What a nanobody needs to bind a bacterial carrier domain

The target was a carrier domain-containing protein from Betaproteobacteria, possibly a single domain of it. The binding site was a largely hydrophobic patch of helices and loops that also held serines and acidic residues.

Target sequence: MKNLAKQIIDEAIDEINADQDASGQIDKSSDTPLLSASSNVDSLALVRLLIAVERLVEEKTGKSVVVVDESAFESEQSPFTTVGALERHIETLLA

Starting nanobody: QVQLQESGGGLVQAGGSLRLSCAASGNPHALNVMGWYRQAPGKEREFVAAIIWGDRTFYADSVKGRFTISRDNAKNTVYLQMNSLKPEDTAVYYCASRFRLYWGQGTQVTVSS

Folding the sequences together gives this model.
């Protein structure tokens, strides 16, 4: 059984993928790059994904979290580098 | 791949105003995550302001109320309106896209007393 953070991220990916053509499809694997220059995920898709995760957390748990905040711009170490990094970040926010 | 070009820097007296521009090219979605950073001599580059898709904006505490970030999608340009400038605002100002992934070359802002 997938943990709640992974379930939320997979659903968010499904929402984004519904609006993407074949070249922009986001793979759900933990190693899938999101932020890096080599990623097939453009900046709009990335931000839409992060905002969808905020919404889905609230829908499923009633807990309001902020995934995109000032620290996302201040830190050299981004939690958005891969699907797996994002999963670990969301787990921290849900704890 | 995205290319970013800042403009609008210069010398201004304390209390004055400047408007910086950052023109983006090479990626039609470049403006969906845009930010301004600055670096004073001998210091690390620090966050100033950002704007993302849906017009959510972010500001460093040191500039809140004085600086305003905005975007003109038709011109593929992000602006930083800087009011009530202080000598402490003296720095090279950089725009960045995709959080901190792509950078412009910078424009110098010098605020004299």
């Amino acid at each position: 059984m997938k943990n709640l953070a992974k379930q939320i991220i997979d659903e968010a990916i499904d929402e984004i993928n519904a609006d993407q053509d074949a070249s922009g499809q986001i793979d759900k694997s933990s190693d899938t790059p999101l932020l890096s220059a080599s990623s097939n995920v453009d900046s709009l898709a990335l931000v839409r994904l992060l905002i969808a995760v905020e919404r889905l957390v609230e829908e499923k748990t009633g807990k309001s979290v902020v995934v995109v905040d000032e620290s996302a711009f201040e830190s050299e170490q981004s939690p958005f580098t891969t699907v797996g990094a994002l999963e670990r970040h969301i787990e921290t926010l849900l704890a | 791949q995205v290319q970013l070009q800042e403009s609008g820097g210069g010398l201004v007296q304390a209390g004055g105003s400047l408007r910086l521009s950052c023109a983006a090219s090479g990626n039609p979605h470049a403006l969906n995550v845009m930010g301004w950073y600055r670096q004073a001599p001998g210091k690390e580059r620090e966050f100033v302001a950002a704007i993302i898709w849906g017009d959510r904006t972010f500001y460093a505490d040191s500039v809140k109320g004085r600086f305003t970030i905005s975007r003109d999608n038709a011109k593929n340009t992000v602006y930083l309106q800087m009011n009530s400038l202080k000598p402490e605002d003296t720095a090279v100002y950089y725009c960045a896209s995709r959080f901190r992934l792509y950078w412009g070359q910078g424009t110098q802002v010098t605020v004299s007393s």

Every structure here was computed, and every verdict on binding was a prediction from a modelled interface, not a measurement. Numbering runs sequentially along each chain, not by an antibody scheme.

At the start, target Phe73 lay among binder residues including Tyr37, Phe47, Ile52, Phe58 and Phe99. Binder Trp53 covered target Leu44, Val47 and Ile51, and binder Arg56 formed a salt bridge with target Glu54. Each mutant was made from the running best, initially this design.

1. Ile52Val, in CDR2, brought a large decline in predicted affinity from the running best. Isoleucine had rested against target Val47, Val68 and Phe73, whereas the mutant could not be placed reliably. Valine is one carbon smaller and may have underfilled this hydrophobic spot.

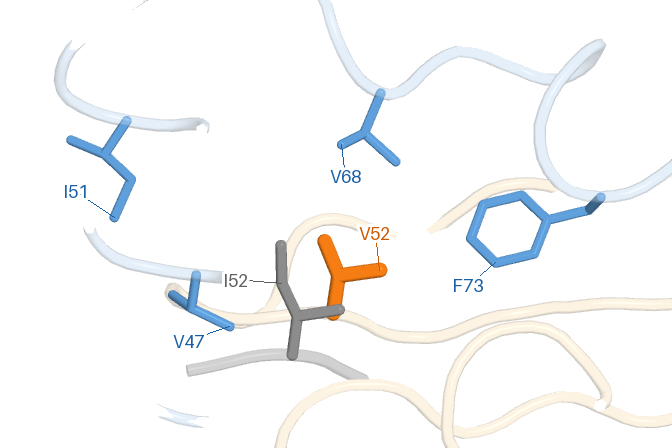
Ile52Val is shown with the old side chain in gray, the new in orange, and target Val47, Ile51, Val68 and Phe73 in blue. Dashes in these pictures mark polar contacts in a single prediction; the text goes by what most predictions agree on, which may be fewer bonds.

2. Asn32Arg, in CDR1, made the binder bind far worse in the model. Asparagine had touched target Leu44, and with arginine no dependable complex emerged. A long cation probably fitted poorly beside that leucine and target Arg48.

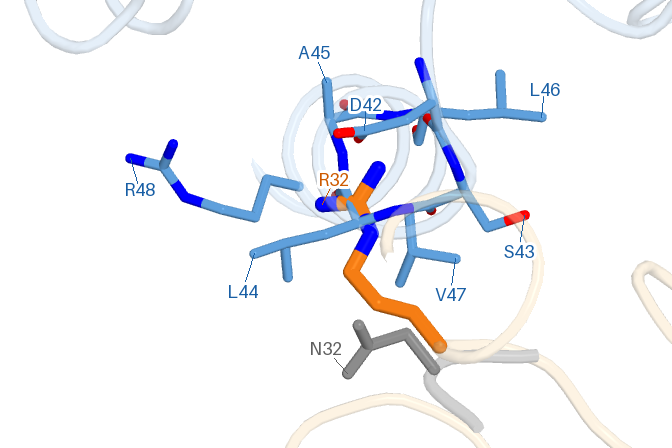
Asn32Arg is overlaid on the earlier pose near target Leu44, Val47 and Arg48.

3. Once Phe99Met was in CDR3, predicted affinity was much lower. The ring had nestled among target Leu35, Ala72, Phe73 and Phe80. The mutant sat differently on the target, its methionine meeting Leu44 and Ile51 there, which suggested that the ring had anchored the original orientation.

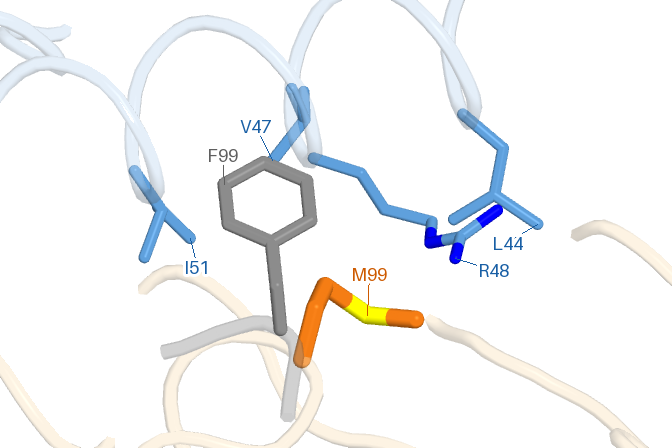
Phe99Met is shown near target Leu44 and Ile51, with the old binder overlaid on the new pose.

4. Introducing Arg100Pro in CDR3 sharply lowered predicted binding. Arginine had hydrogen-bonded to the backbone of target Phe73 and Glu74 and lain against Glu76. The mutant found no convincing position, perhaps because proline lacks a hydrogen-bond donor and restricts the loop.

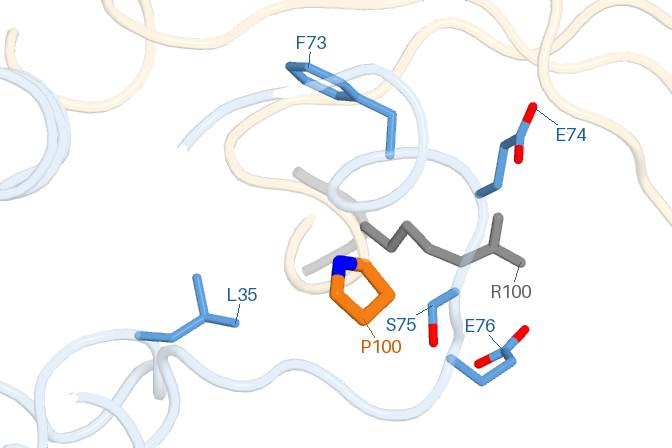
Arg100Pro is overlaid on the earlier pose near target Phe73, Glu74 and Glu76.

5. For Tyr102Lys, in CDR3, the prediction was a steep decline in affinity. Tyrosine had only grazed target Ala37, yet the mutant's placement became uncertain. So slight a contact did not explain the loss.

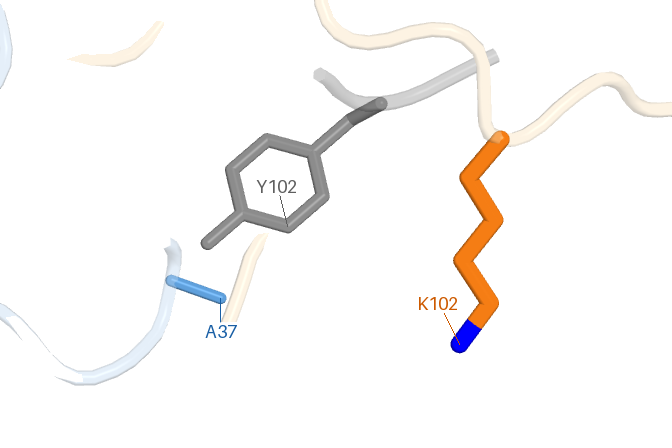
Tyr102Lys is overlaid on the earlier pose beside target Ala37.

6. Arg100Tyr with Leu101Ala gave a binder expected to bind far worse. Arginine's bonds to the target backbone and leucine's packing against target Ser36 and Ala37 gave way to no trustworthy arrangement. Either CDR3 change could have been responsible.

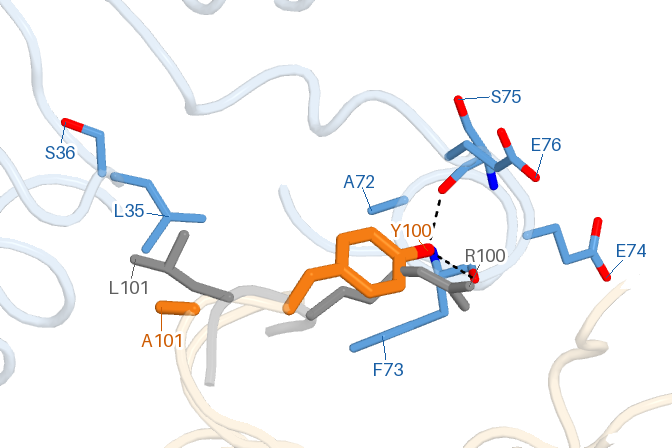
Arg100Tyr and Leu101Ala are shown with target Leu35, Ser36 and Ala72 through Glu76.

7. With Arg98Met in CDR3, predicted affinity was higher, and this mutant became the running best. Arginine had hydrogen-bonded to target Ser43 and the backbone of Leu34, Leu35 and Val41, while methionine simply leaned on that serine. Elsewhere, binder Trp53 gained target Leu50 and Val68, and binder Asn32 moved from target Leu44 to Val47, though contacts from binder His29 to target Asp42 and binder Phe47 to target Glu70 lapsed. An uncharged, flexible side chain may have let the binder settle onto the hydrophobic patch.

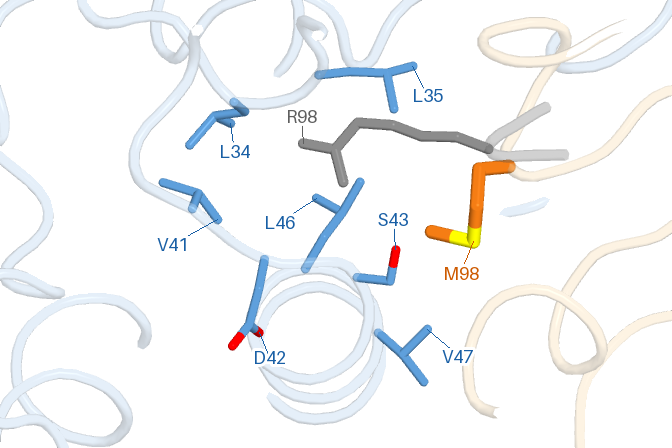
Arg98Met is shown with target Leu34, Leu35, Val41, Ser43, Leu46 and Val47.

8. Introducing Leu101Pro greatly lowered predicted binding. Leucine had been lying against target Leu35 and Ser36, and the mutant yielded no reliable complex. Proline probably both removed that packing and distorted CDR3.

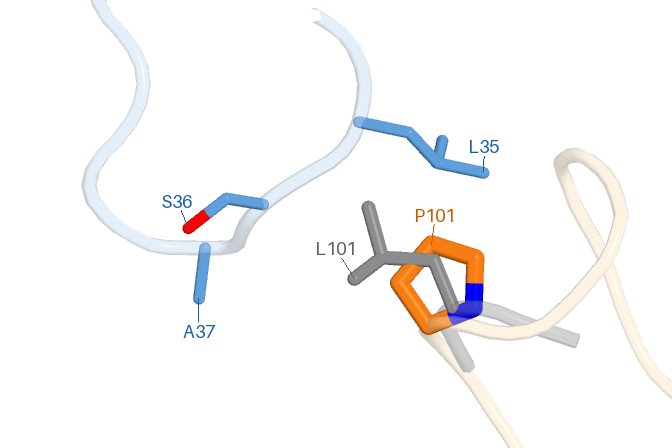
Leu101Pro is overlaid on the earlier pose near target Leu35, Ser36 and Ala37.

9. Ala30Val, in CDR1, improved predicted affinity over the running best and was carried forward. Alanine had made no lasting contact, and valine only brushed target Ser43. That hardly explained the gain, although valine may have steadied the loop.

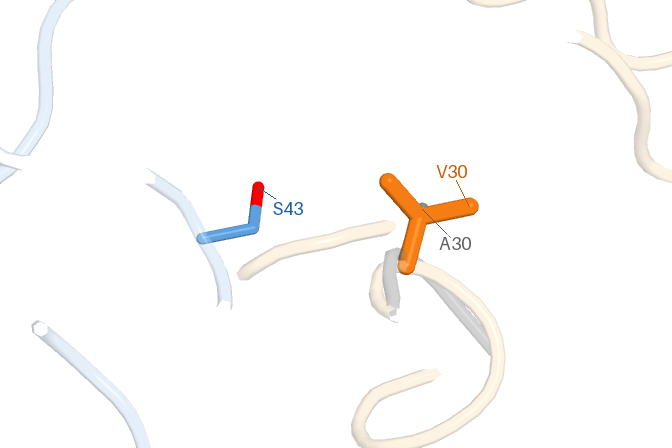
Ala30Val is shown beside target Ser43.

10. Asn27Val in CDR1, together with Phe99Leu, made modelled binding far worse. Binder position 27 skimmed target Ser43 either way. Leucine kept target Leu35, Val68, Phe73 and Phe80 but lost Leu50 and Ala72, which the ring had reached. CDR2 also lost contacts with target Val68 while gaining others with Glu54 and Val66. Poorer filling by leucine was plausible, but neither change was tested alone.

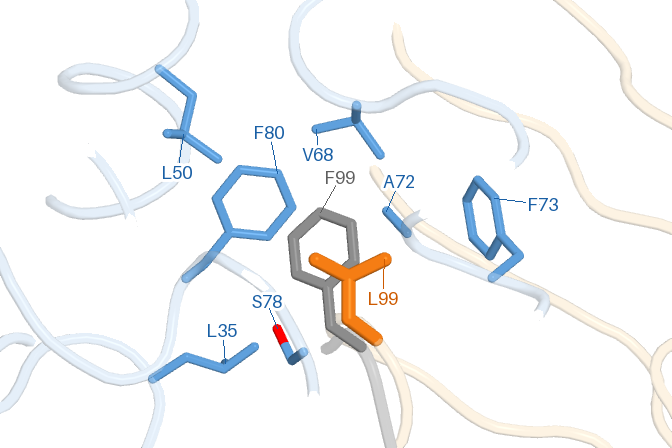
Phe99Leu is shown among target Leu35, Leu50, Val68, Ala72, Phe73 and Phe80.

11. Once Asn27Asp was in the sequence, predicted affinity was about unchanged, and the running best stood. A faint touch on target Ser43 became a hydrogen bond. The cost of drawing a charged group out of water may have offset it.

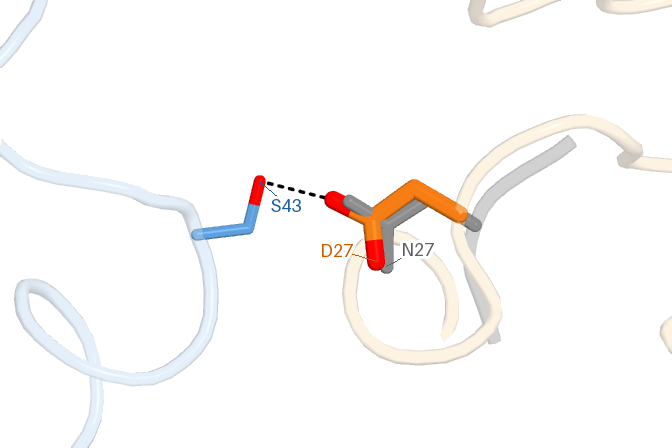
Asn27Asp is shown beside target Ser43.

12. Introducing Arg100Tyr with Tyr102Ile lowered predicted binding severely. In the running best, arginine had hydrogen-bonded to the backbone of target Ala72 and Ser75. The new tyrosine instead lay across target Leu35, Phe73, Glu74, Ser75 and Ser78, while binder position 102 lost a marginal contact with target Ser43. Broader packing may not have replaced the hydrogen bonds, but the two changes could not be separated.

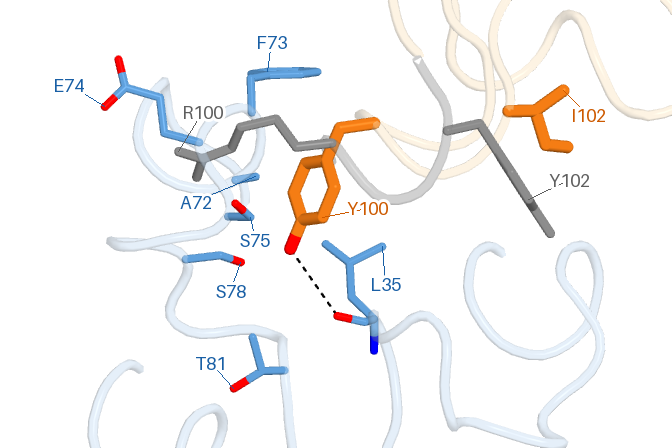
Arg100Tyr and Tyr102Ile are shown with target Leu35, Ala72 through Ser75, and Ser78.

13. Leu101Ile produced a decline in predicted affinity. Both isomers met target Leu35 and Ser36, so the contacts offered no explanation. Branching nearer the backbone may have suited the loop less well.

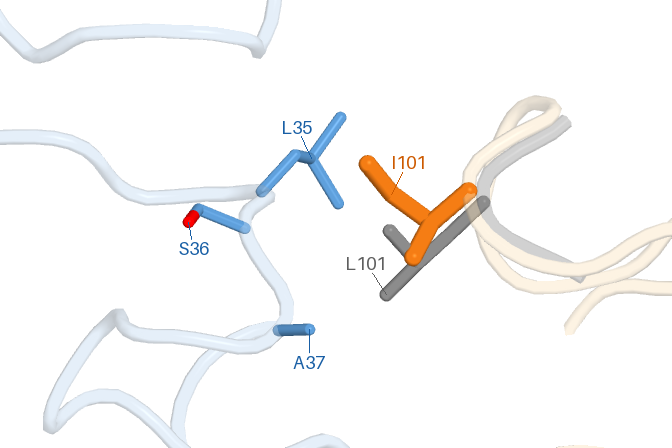
Leu101Ile is shown with target Leu35, Ser36 and Ala37.

14. Asn27Asp with the CDR2 change Phe58His made the binder bind better in the model, and both were kept. Aspartate again hydrogen-bonded to target Ser43. Histidine retained target Asp69, Glu70 and Phe73 but gave up Val68, whose backbone also lost its bond to binder Arg56. Since Asn27Asp alone had made little difference, the gain pointed to histidine, by itself or in combination. A polar ring may have better suited the two acidic neighbours.

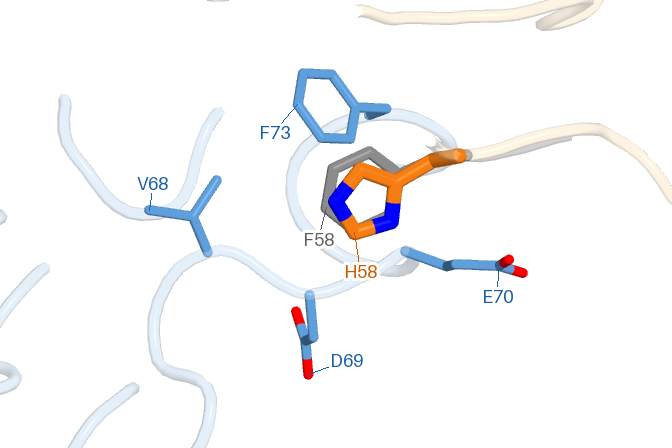
Phe58His is shown with target Val68, Asp69, Glu70 and Phe73.

15. With Ile52Met in place, predicted affinity was lower. Both side chains touched target Val68 and Phe73. Taken with the valine result, this suggested that isoleucine's shape mattered beyond its hydrophobicity.

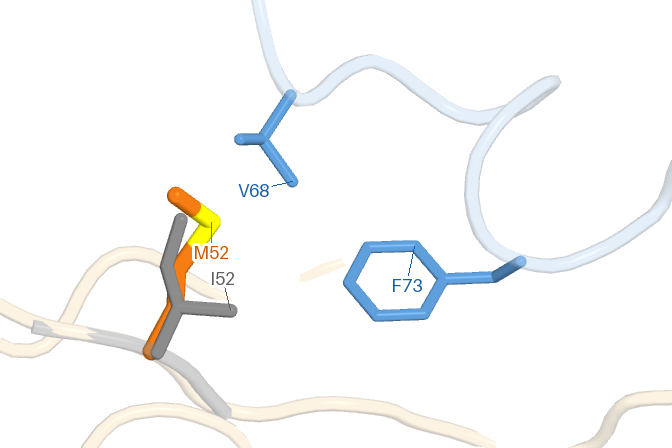
Ile52Met is shown with target Val68 and Phe73.

16. Introducing Asp27Glu lowered predicted binding. The hydrogen bond to target Ser43 survived, leaving the loss unexplained by contacts. The longer side chain may have been costlier to hold still.

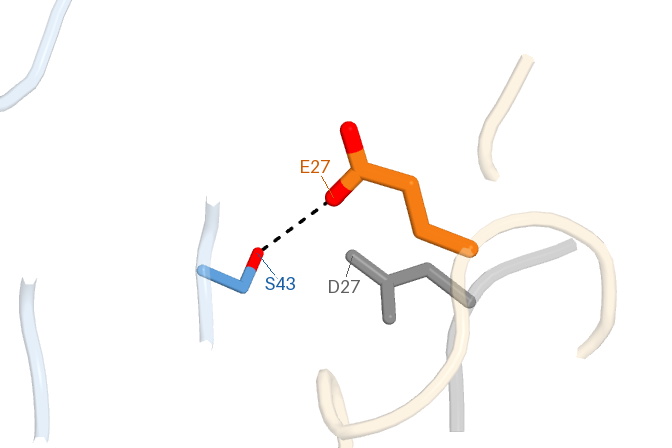
Asp27Glu is shown beside target Ser43.

17. For Val30Asn, computed affinity fell below that of the running best. Asparagine turned valine's glancing contact with target Ser43 into a hydrogen bond, but binder Asp27 lost its own bond to that serine, and binder Met98 lost contact with target Leu46. The new bond apparently displaced an existing one.

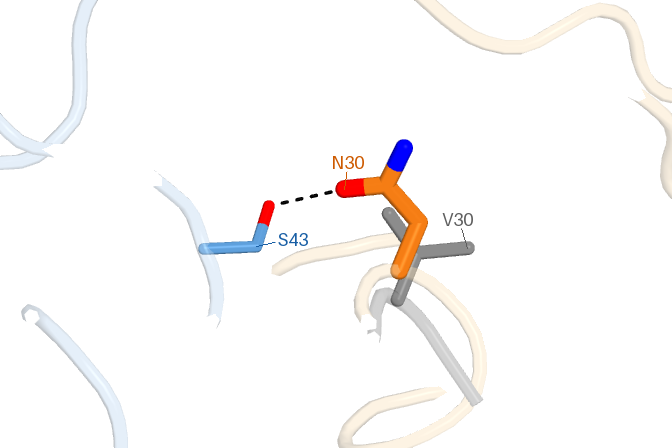
Val30Asn is shown beside target Ser43.

18. Asn32Thr gave a binder predicted to bind worse. Threonine met target Val47 as asparagine had, but binder Met98 again parted from target Leu46. The branched side chain may have disturbed neighbouring packing.

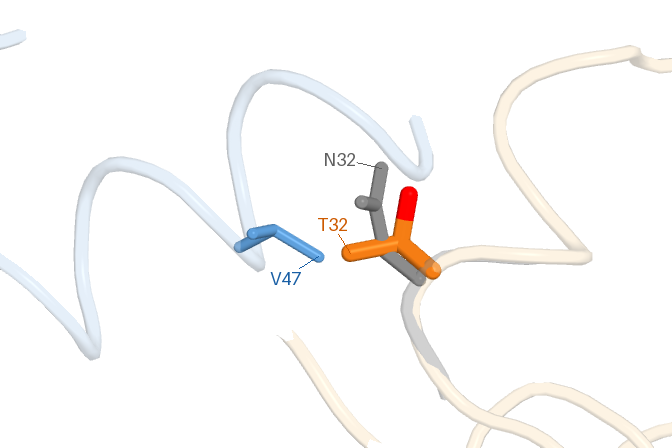
Asn32Thr is shown beside target Val47.

The best design overall was mutant 14, carrying Asn27Asp, Ala30Val, Phe58His and Arg98Met. Its predicted binding was far better than that of the start, and its interface was modelled with confidence.

Final sequence: QVQLQESGGGLVQAGGSLRLSCAASGDPHVLNVMGWYRQAPGKEREFVAAIIWGDRTHYADSVKGRFTISRDNAKNTVYLQMNSLKPEDTAVYYCASMFRLYWGQGTQVTVSS

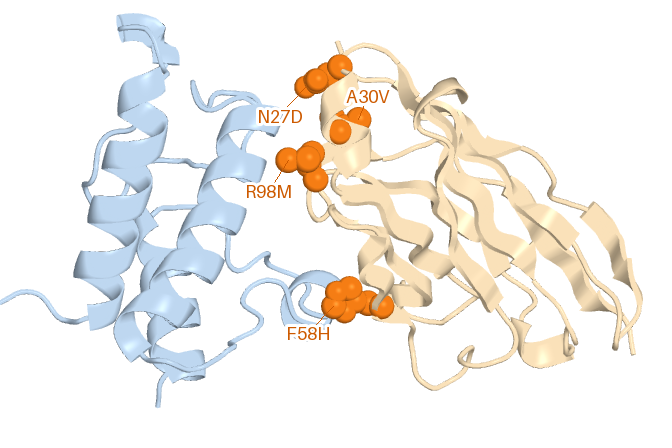
The final complex is shown with the target in pale blue, the binder in pale orange, and side chains that differ from the start as orange spheres.

The predictions favored a closely fitted hydrophobic core. Binder Ile52 and Phe99 enclosed target Phe73 along with Tyr37, Phe47 and Ala50, while binder Trp53 covered target Val47, Leu50, Ile51 and Val68. At binder position 98, methionine against target Ser43, Leu46 and Val47 was preferred to arginine despite its hydrogen bonds.

Around that core, they favored binder Asp27 and Val30 near target Ser43, Asn32 on target Val47, and His58 beside target Asp69 and Glu70. The best design also kept binder Arg56 paired with target Glu54, Arg100 bonded to the target backbone, and Leu101 on target Leu35 and Ser36.

They argued against reshaping binder Ile52 or Leu101, removing the ring of Phe99, and placing proline at 100 or 101, arginine or threonine at 32, or lysine at 102. A new hydrogen bond to target Ser43 was not by itself enough to improve predicted binding.